Researcher: The target is a sulfurtransferase from Diptera.

Target sequence: MKRVYHTSTLLSIVGRRLLQAQQQQAPHNRVTKSISYALRSLAKMATYEEIKDVPNHPEVYLIDVRNKDELASTGAIPASINIPLPELEAAFKMPDNDFKTNFNRPKPTEETVLIFSCLKGGRAQKAADMAVEKGFKNAKPYPGSWTEWAQKEGL

Starting binder: VSAAKRAQARLFWKVLDEQDRREVRQAVRDYRREHPGASREEAFVAVMMELIRLMARAFGLPTEPFQ

Folding the sequences together gives this model.
């Protein structure tokens, strides 16, 4: 059997982090919280296939957090709504009627699936993190964002 | 290499400390010796995804999202 040297190194990392996590002596076990949170966040990422199916799921909110001029330049993903990242927190705080007026959609609830997109994924991740902090249980990024969408759609 | 895997690898890299990162860099060098045709990016993503799967298993989380 061929020896796999990189796996032995990776197991060392895992063992060290497991030992640190089992030491629950501090009020904030930053290592355990950081690792577990990161893993759960990574598991929730949206794929191109999920985004392509969004028009068949009108209950899902696909939110493009790019600025309006970026969308004017490239176009938008079908069924998306545009809420620029600097305006996102205010959008989630506004009254339901104001949200409906501004975006022609009901204000999402904590149970609504929110998928965030941008140009290359960075802003989308920030938007998803902020949404989770605000109590949205099913918020996640589309990491490929417009760049991947355009490539796969031949644009 | 899928955009999701590339993003997962890069995001998890940010939660690693410098000791972990040094060991990941060594694992990438080892991976490339074991897989001579792999680009640097391919090797990095492969190593990080393996680390993520091992970590998820160790922390009692599903590994299927990281296949």
């Amino acid at each position: 059997m061929k020896r796999v040297y990189h796996t032995s190194t990776l197991l060392s990392i895992v063992g060290r982090r497991l030992l640190q996590a089992q030491q629950q002596q501090a009020p904030h076990n930053r290592v355990t919280k950081s690792i577990s949170y990161a893993l759960r966040s990574l598991a929730k990422m949206a794929t191109y296939e999920e985004i392509k199916d969004v028009p068949n799921h009108p209950e899902v909110y696909l939110i493009d957090v790019r600025n309006k001029d970026e969308l004017a330049s490239t176009g938008a993903i079908p069924a998306s709504i545009n809420i620029p990242l600097p305006e996102l927190e205010a959008a989630f705080k506004m009254p339901d009627n104001d949200f409906k007026t501004n975006f022609n959609r009901p204000k999402p609830t904590e149970e609504t699936v929110l998928i965030f997109s941008c140009l290359k994924g960075g802003r989308a991740q920030k938007a998803a993190d902020m949404a989770v902090e605000k109590g949205f249980k099913n918020a996640k990024p589309y990491p490929g964002s417009w760049t991947e969408w355009a490539q796969k759609e031949g644009l | 290499v899928s955009a999701a895997k590339r993003a997962q690898a890069r995001l998890f890299w940010k939660v690693l400390d410098e000791q972990d990162r040094r060991e990941v860099r060594q694992a990438v060098r080892d991976y490339r010796r074991e897989h001579p045709g792999a680009s640097r990016e391919e090797a990095f993503v492969a190593v990080m995804m393996e680390l993520i799967r091992l970590m998820a298993r160790a922390f009692g989380l599903p590994t299927e999202p990281f296949q």

No binder here has been made or tested; all structures and outcomes are computed.

Predict the outcome of the binder mutations D20E and Y31N on complex formation.

Modeller: Complex formation is predicted to be favoured, so this mutant becomes the parent. In binder helix 2, Glu20 keeps aspartate's contact with target Ile13 and salt bridge to Arg17, but loses the bridge to Arg16. Asn31 touches target His6, as tyrosine did. These contacts don't explain the gain.

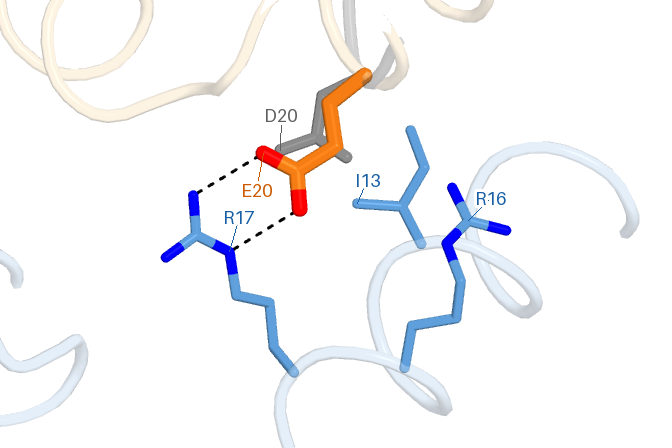
D20E beside target Ile13, Arg16 and Arg17, with the old side chain gray, the new orange and target residues blue. Each close-up shows one of several predicted models, with close polar atoms joined by dashes; the text counts only contacts that most of the models share.

Researcher: Is I52W deleterious to binding?

Modeller: Yes, severely so in the prediction. Ile52, in helix 3, rests against target Leu42, and with tryptophan no reliable complex emerges. The large indole ring probably doesn't fit there.

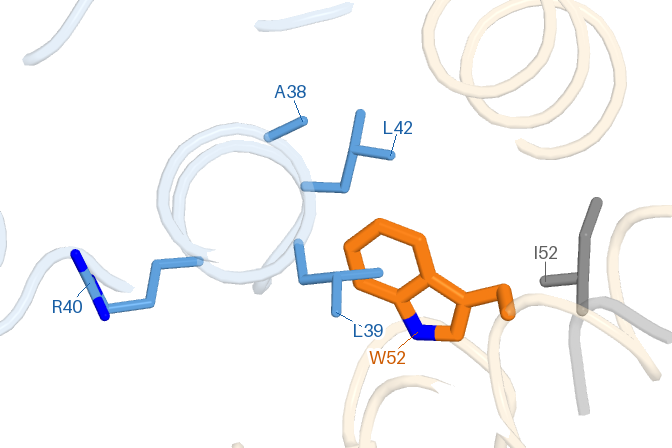
I52W with target Ala38, Leu39, Arg40 and Leu42.

Researcher: What's the likely effect of L51D?

Modeller: Likely a large loss in binding. Leu51, in helix 3, meets target Leu10 and Ile13, whereas the mutant has no dependable placement. Burying a carboxylate against those hydrocarbon side chains would presumably cost hydration without supplying a polar partner.

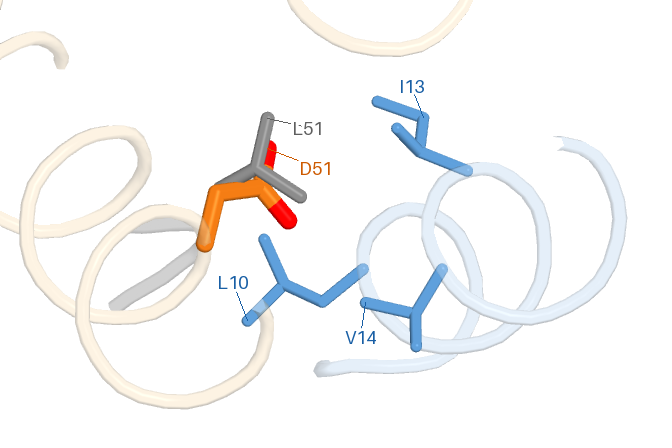
L51D with target Leu10, Ile13 and Val14.

Researcher: How would F12L with F66H affect complex formation?

Modeller: It is predicted to be strongly disfavoured. Phe12, in helix 1, covers target Ile35, Leu39 and Leu42, while Phe66, in the tail, lies on Leu42 and Ala43. The mutant's binding mode is uncertain. A smaller leucine and a more polar histidine could each weaken this hydrophobic cluster.

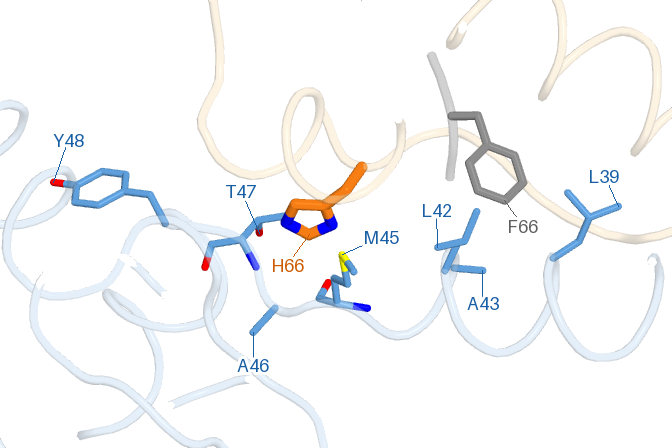
F66H overlaid on the parent's pose, near target Leu39, Leu42 and Ala43.

Researcher: Is L11E deleterious?

Modeller: No, it is predicted to be advantageous and is carried forward. In helix 1, Glu11 keeps leucine's contacts with target Leu42 and Met45 and adds Gln125. This may be a partly exposed edge, where glutamate's methylenes can pack while its charge stays hydrated.

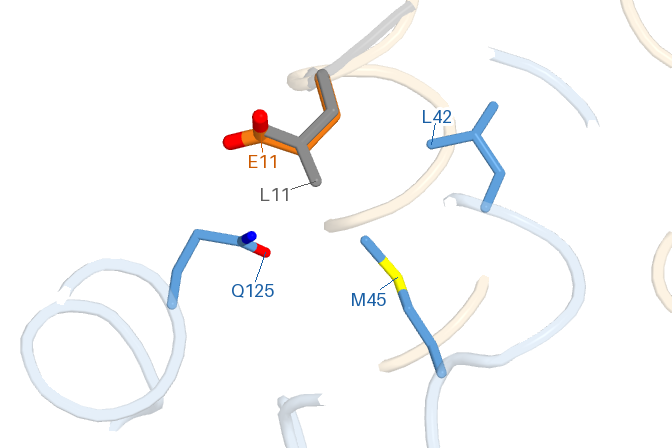
L11E with target Leu42, Met45 and Gln125.

Researcher: What's the likely effect of E11L with M55A?

Modeller: Likely a large loss. Leu11 touches the same residues as glutamate, but the reversal undoes a predicted gain. In helix 3, Met55 spans target Val14, Arg17, Ile35 and Leu39, and alanine reaches only Leu39. The resulting gap plausibly adds to the damage.

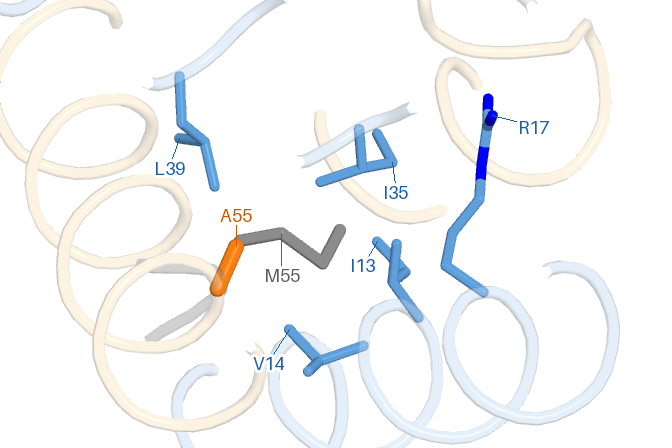
M55A with target Ile13, Val14, Arg17, Ile35 and Leu39.

Researcher: Predict the outcome of V15A with E50Q.

Modeller: Complex formation is predicted to be disfavoured. Position 15, in helix 1, keeps its backbone hydrogen bond to target Arg17. In helix 3, Gln50 still meets target Leu10 and adds Val4, but loses glutamate's hydrogen bonds to His6 and Thr7. That may matter, though the two mutations aren't separated.

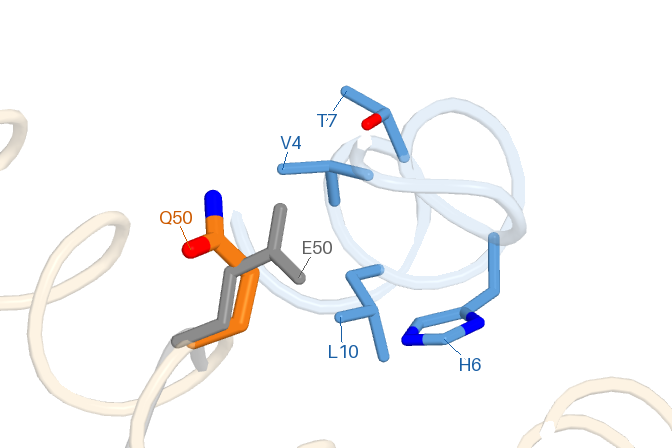
E50Q with target Val4, His6, Thr7 and Leu10.

Researcher: Is A3L with A56L deleterious?

Modeller: Yes, the predicted penalty is large. Both alanines only graze the target. Leu3, in helix 1, now contacts target Thr147, and Leu56, in helix 3, contacts Leu39. However, binder Ala7 leaves target Met45, and binder Glu50 loses its hydrogen bond to His6. The added bulk may shift the fit.

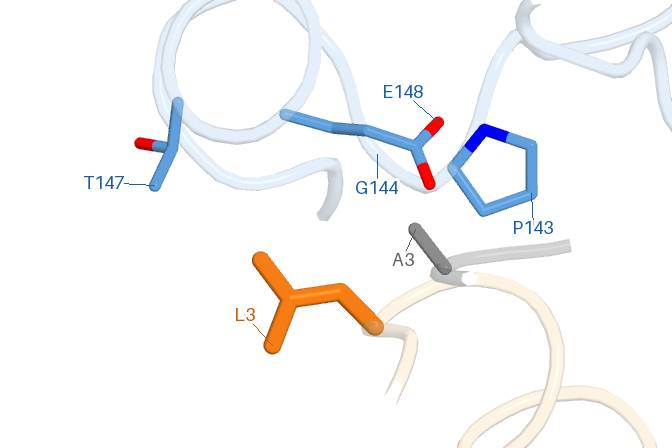
A3L with target Pro143, Gly144, Thr147 and Glu148.

Researcher: What's the likely effect of A4L with E23D?

Modeller: Likely a large gain, making this the parent. In helix 1, Leu4 settles against target Met45, which alanine only brushed. In helix 2, Asp23 stays on target Thr9 and Ile13 but gives up the Arg16 salt bridge, which binder Glu20 takes over. Either the extra packing or the rearranged charges could be responsible.

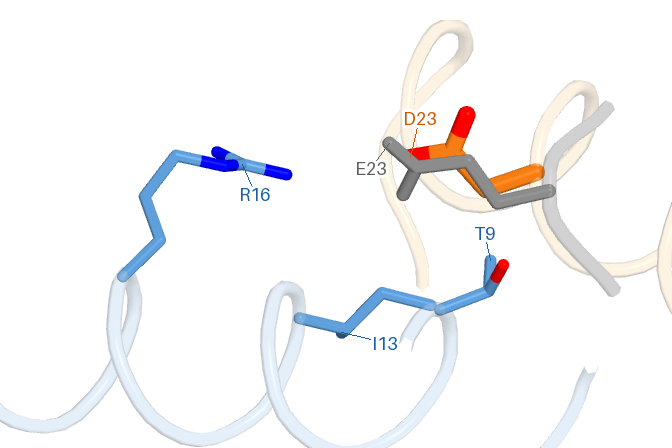
E23D with target Thr9, Ile13 and Arg16.

Researcher: How would Q8K with D30N affect complex formation?

Modeller: They are predicted to leave it about unchanged, and the parent stays. In helix 1, Lys8 loses glutamine's hydrogen bond to the backbone of target Leu42 but lies against Leu42 and Met45, perhaps compensating. Asp30, in helix 2, scarcely reaches target His6, so asparagine, with no lasting contact, gives up little.

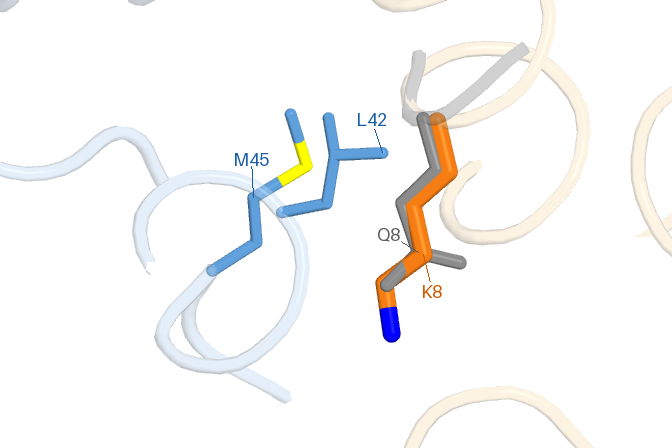
Q8K with target Leu42 and Met45.

Researcher: Is E50N with F66N deleterious?

Modeller: Yes, strongly, by the prediction. Asn50 keeps the parent's contact with target Leu10, but Asn66 loses phenylalanine's hold on target Leu42 and Ala43. A small amide covers hydrophobic surface poorly, so Asn66 is the likelier cause, though it isn't isolated.

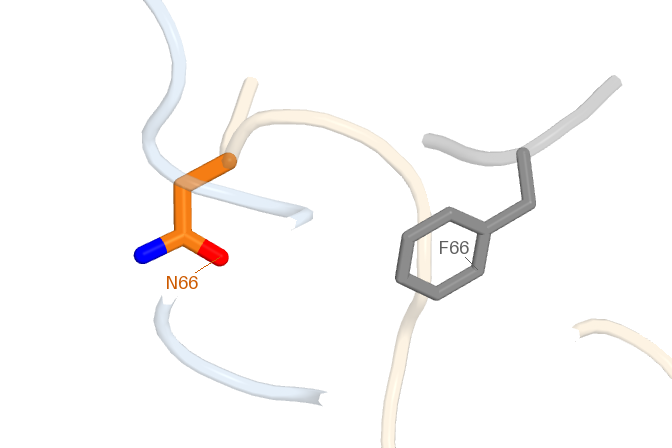
F66N with the parent laid onto the mutant's pose, and no target residue close enough to draw.

Researcher: What's the likely effect of L4F with L16A?

Modeller: Likely a large loss. Leu4 rests on target Met45, while Leu16, in the loop after helix 1, just skims target Arg17. The mutant yields no trustworthy complex. The rigid ring might crowd the interface, or Leu16 might support the binder's own fold; the contacts can't decide.

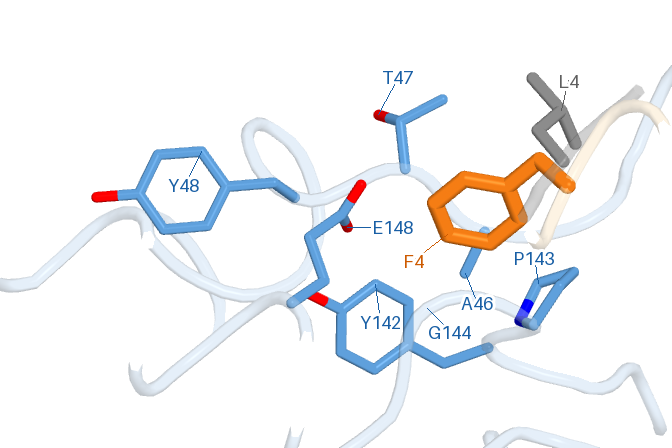
L4F overlaid on the parent's pose, near target Thr47, Tyr48 and Pro143.

Researcher: Predict the outcome of Q8W with D23W.

Modeller: Complex formation is predicted to be strongly disfavoured. Trp8 keeps glutamine's packing and hydrogen bond with target Leu42, and Trp23 adds target Ser12 and Arg16 to Thr9 and Ile13. Yet binder Met55 leaves target Leu39, and binder Ala7 leaves Met45. The rings may disturb existing packing, and removing an acid near Arg16 could also hurt.

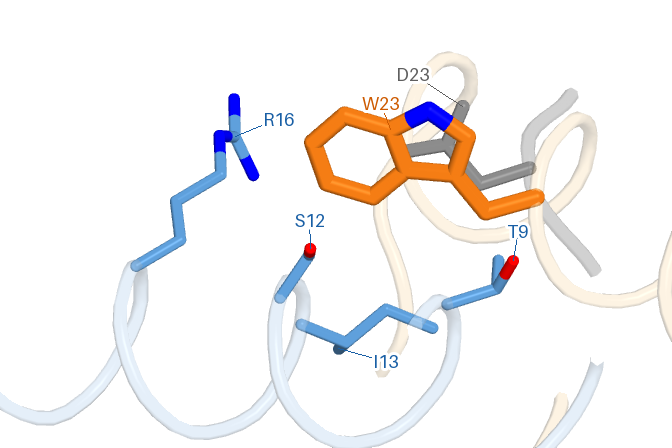
D23W with target Thr9, Ser12, Ile13 and Arg16.

Researcher: Is Q19K deleterious?

Modeller: No, it is predicted to be neutral and isn't kept. Gln19, in helix 2, hardly reaches target Arg16, and lysine makes no persistent contact. Its charge probably stays in the solvent.

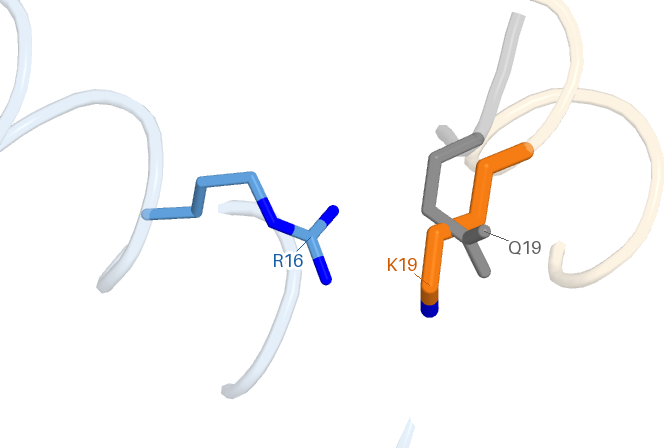
Q19K with target Arg16.

Researcher: What's the likely effect of L4R?

Modeller: Likely no real change, so leucine stays. Arginine trades packing on target Met45 for hydrogen bonds to the backbone of Ala43 and Met45, plus contact with Thr47. This position seems to accept either kind of interaction.

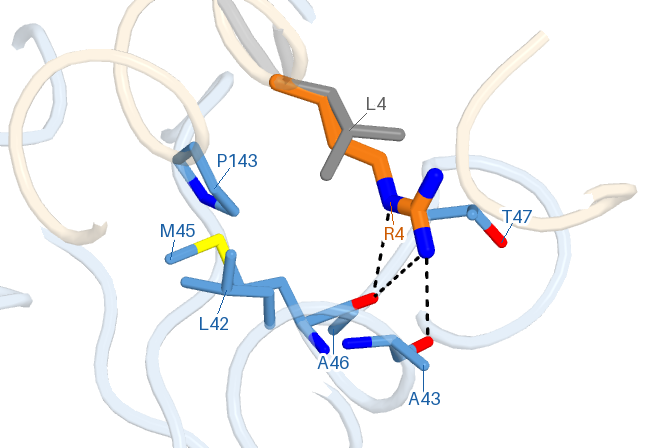
L4R with target residues including Ala43, Met45 and Thr47.

Researcher: How would A7L with F59D affect complex formation?

Modeller: It is predicted to be strongly disfavoured. Ala7, in helix 1, fits against target Met45 and Pro143, whereas leucine only brushes Lys44. In helix 3, Asp59 swaps phenylalanine's packing on target Arg17, Leu18 and Ile35 for a hydrogen bond to Ser36. Crowding at one position and lost hydrophobic cover at the other could both contribute.

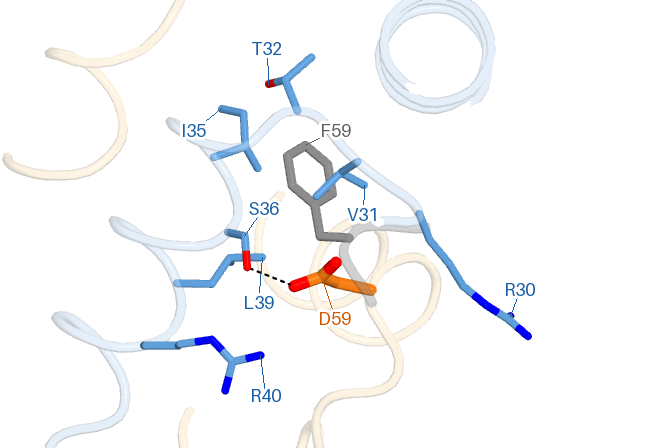
F59D with target residues including Ile35, Ser36 and Leu39.

Researcher: Which design is best overall?

Modeller: The one carrying A4L, L11E, D20E, E23D and Y31N. It is predicted to bind far better than the start, with a confidently modelled interface.

Final sequence: VSALKRAQAREFWKVLDEQERRDVRQAVRDNRREHPGASREEAFVAVMMELIRLMARAFGLPTEPFQ

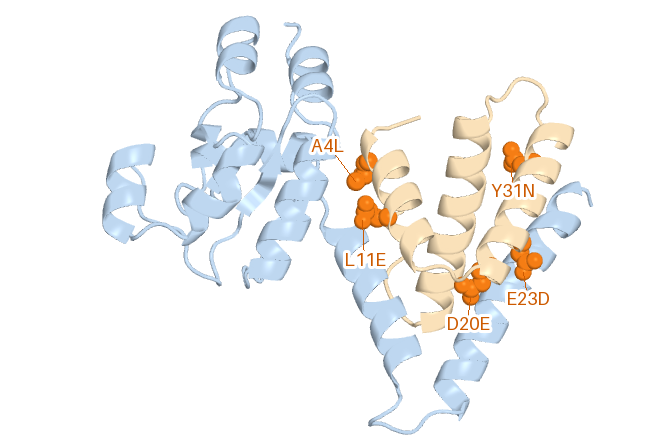
The final complex, with the target pale blue, the binder pale orange and mutated side chains as orange spheres.

Researcher: What does this target want from a binder?

Modeller: The predictions favour a closely fitted hydrophobic core. Binder Leu51 and Ile52 supply aliphatic packing on target Leu10, Ile13 and Leu42. Binder Met55 and Phe59 bridge the target's Val14–Leu18 stretch and Ile35, while binder Phe12 and Phe66 cover the Ile35–Ala43 helix. The evidence is clearest for positions 51 and 52, which were mutated alone.

Around that core, they favour acids at binder positions 20 and 23 near target Arg16 and Arg17, glutamate at 11 despite nearby target Asp129, and leucine or arginine at 4. Lysine appears tolerated at 8 and 19. They argue against shrinking core side chains or making them polar, putting tryptophan at 52, and, less certainly, enlarging the alanines at 3, 7 and 56. Extra contacts appear to be worth little when they disturb the existing fit.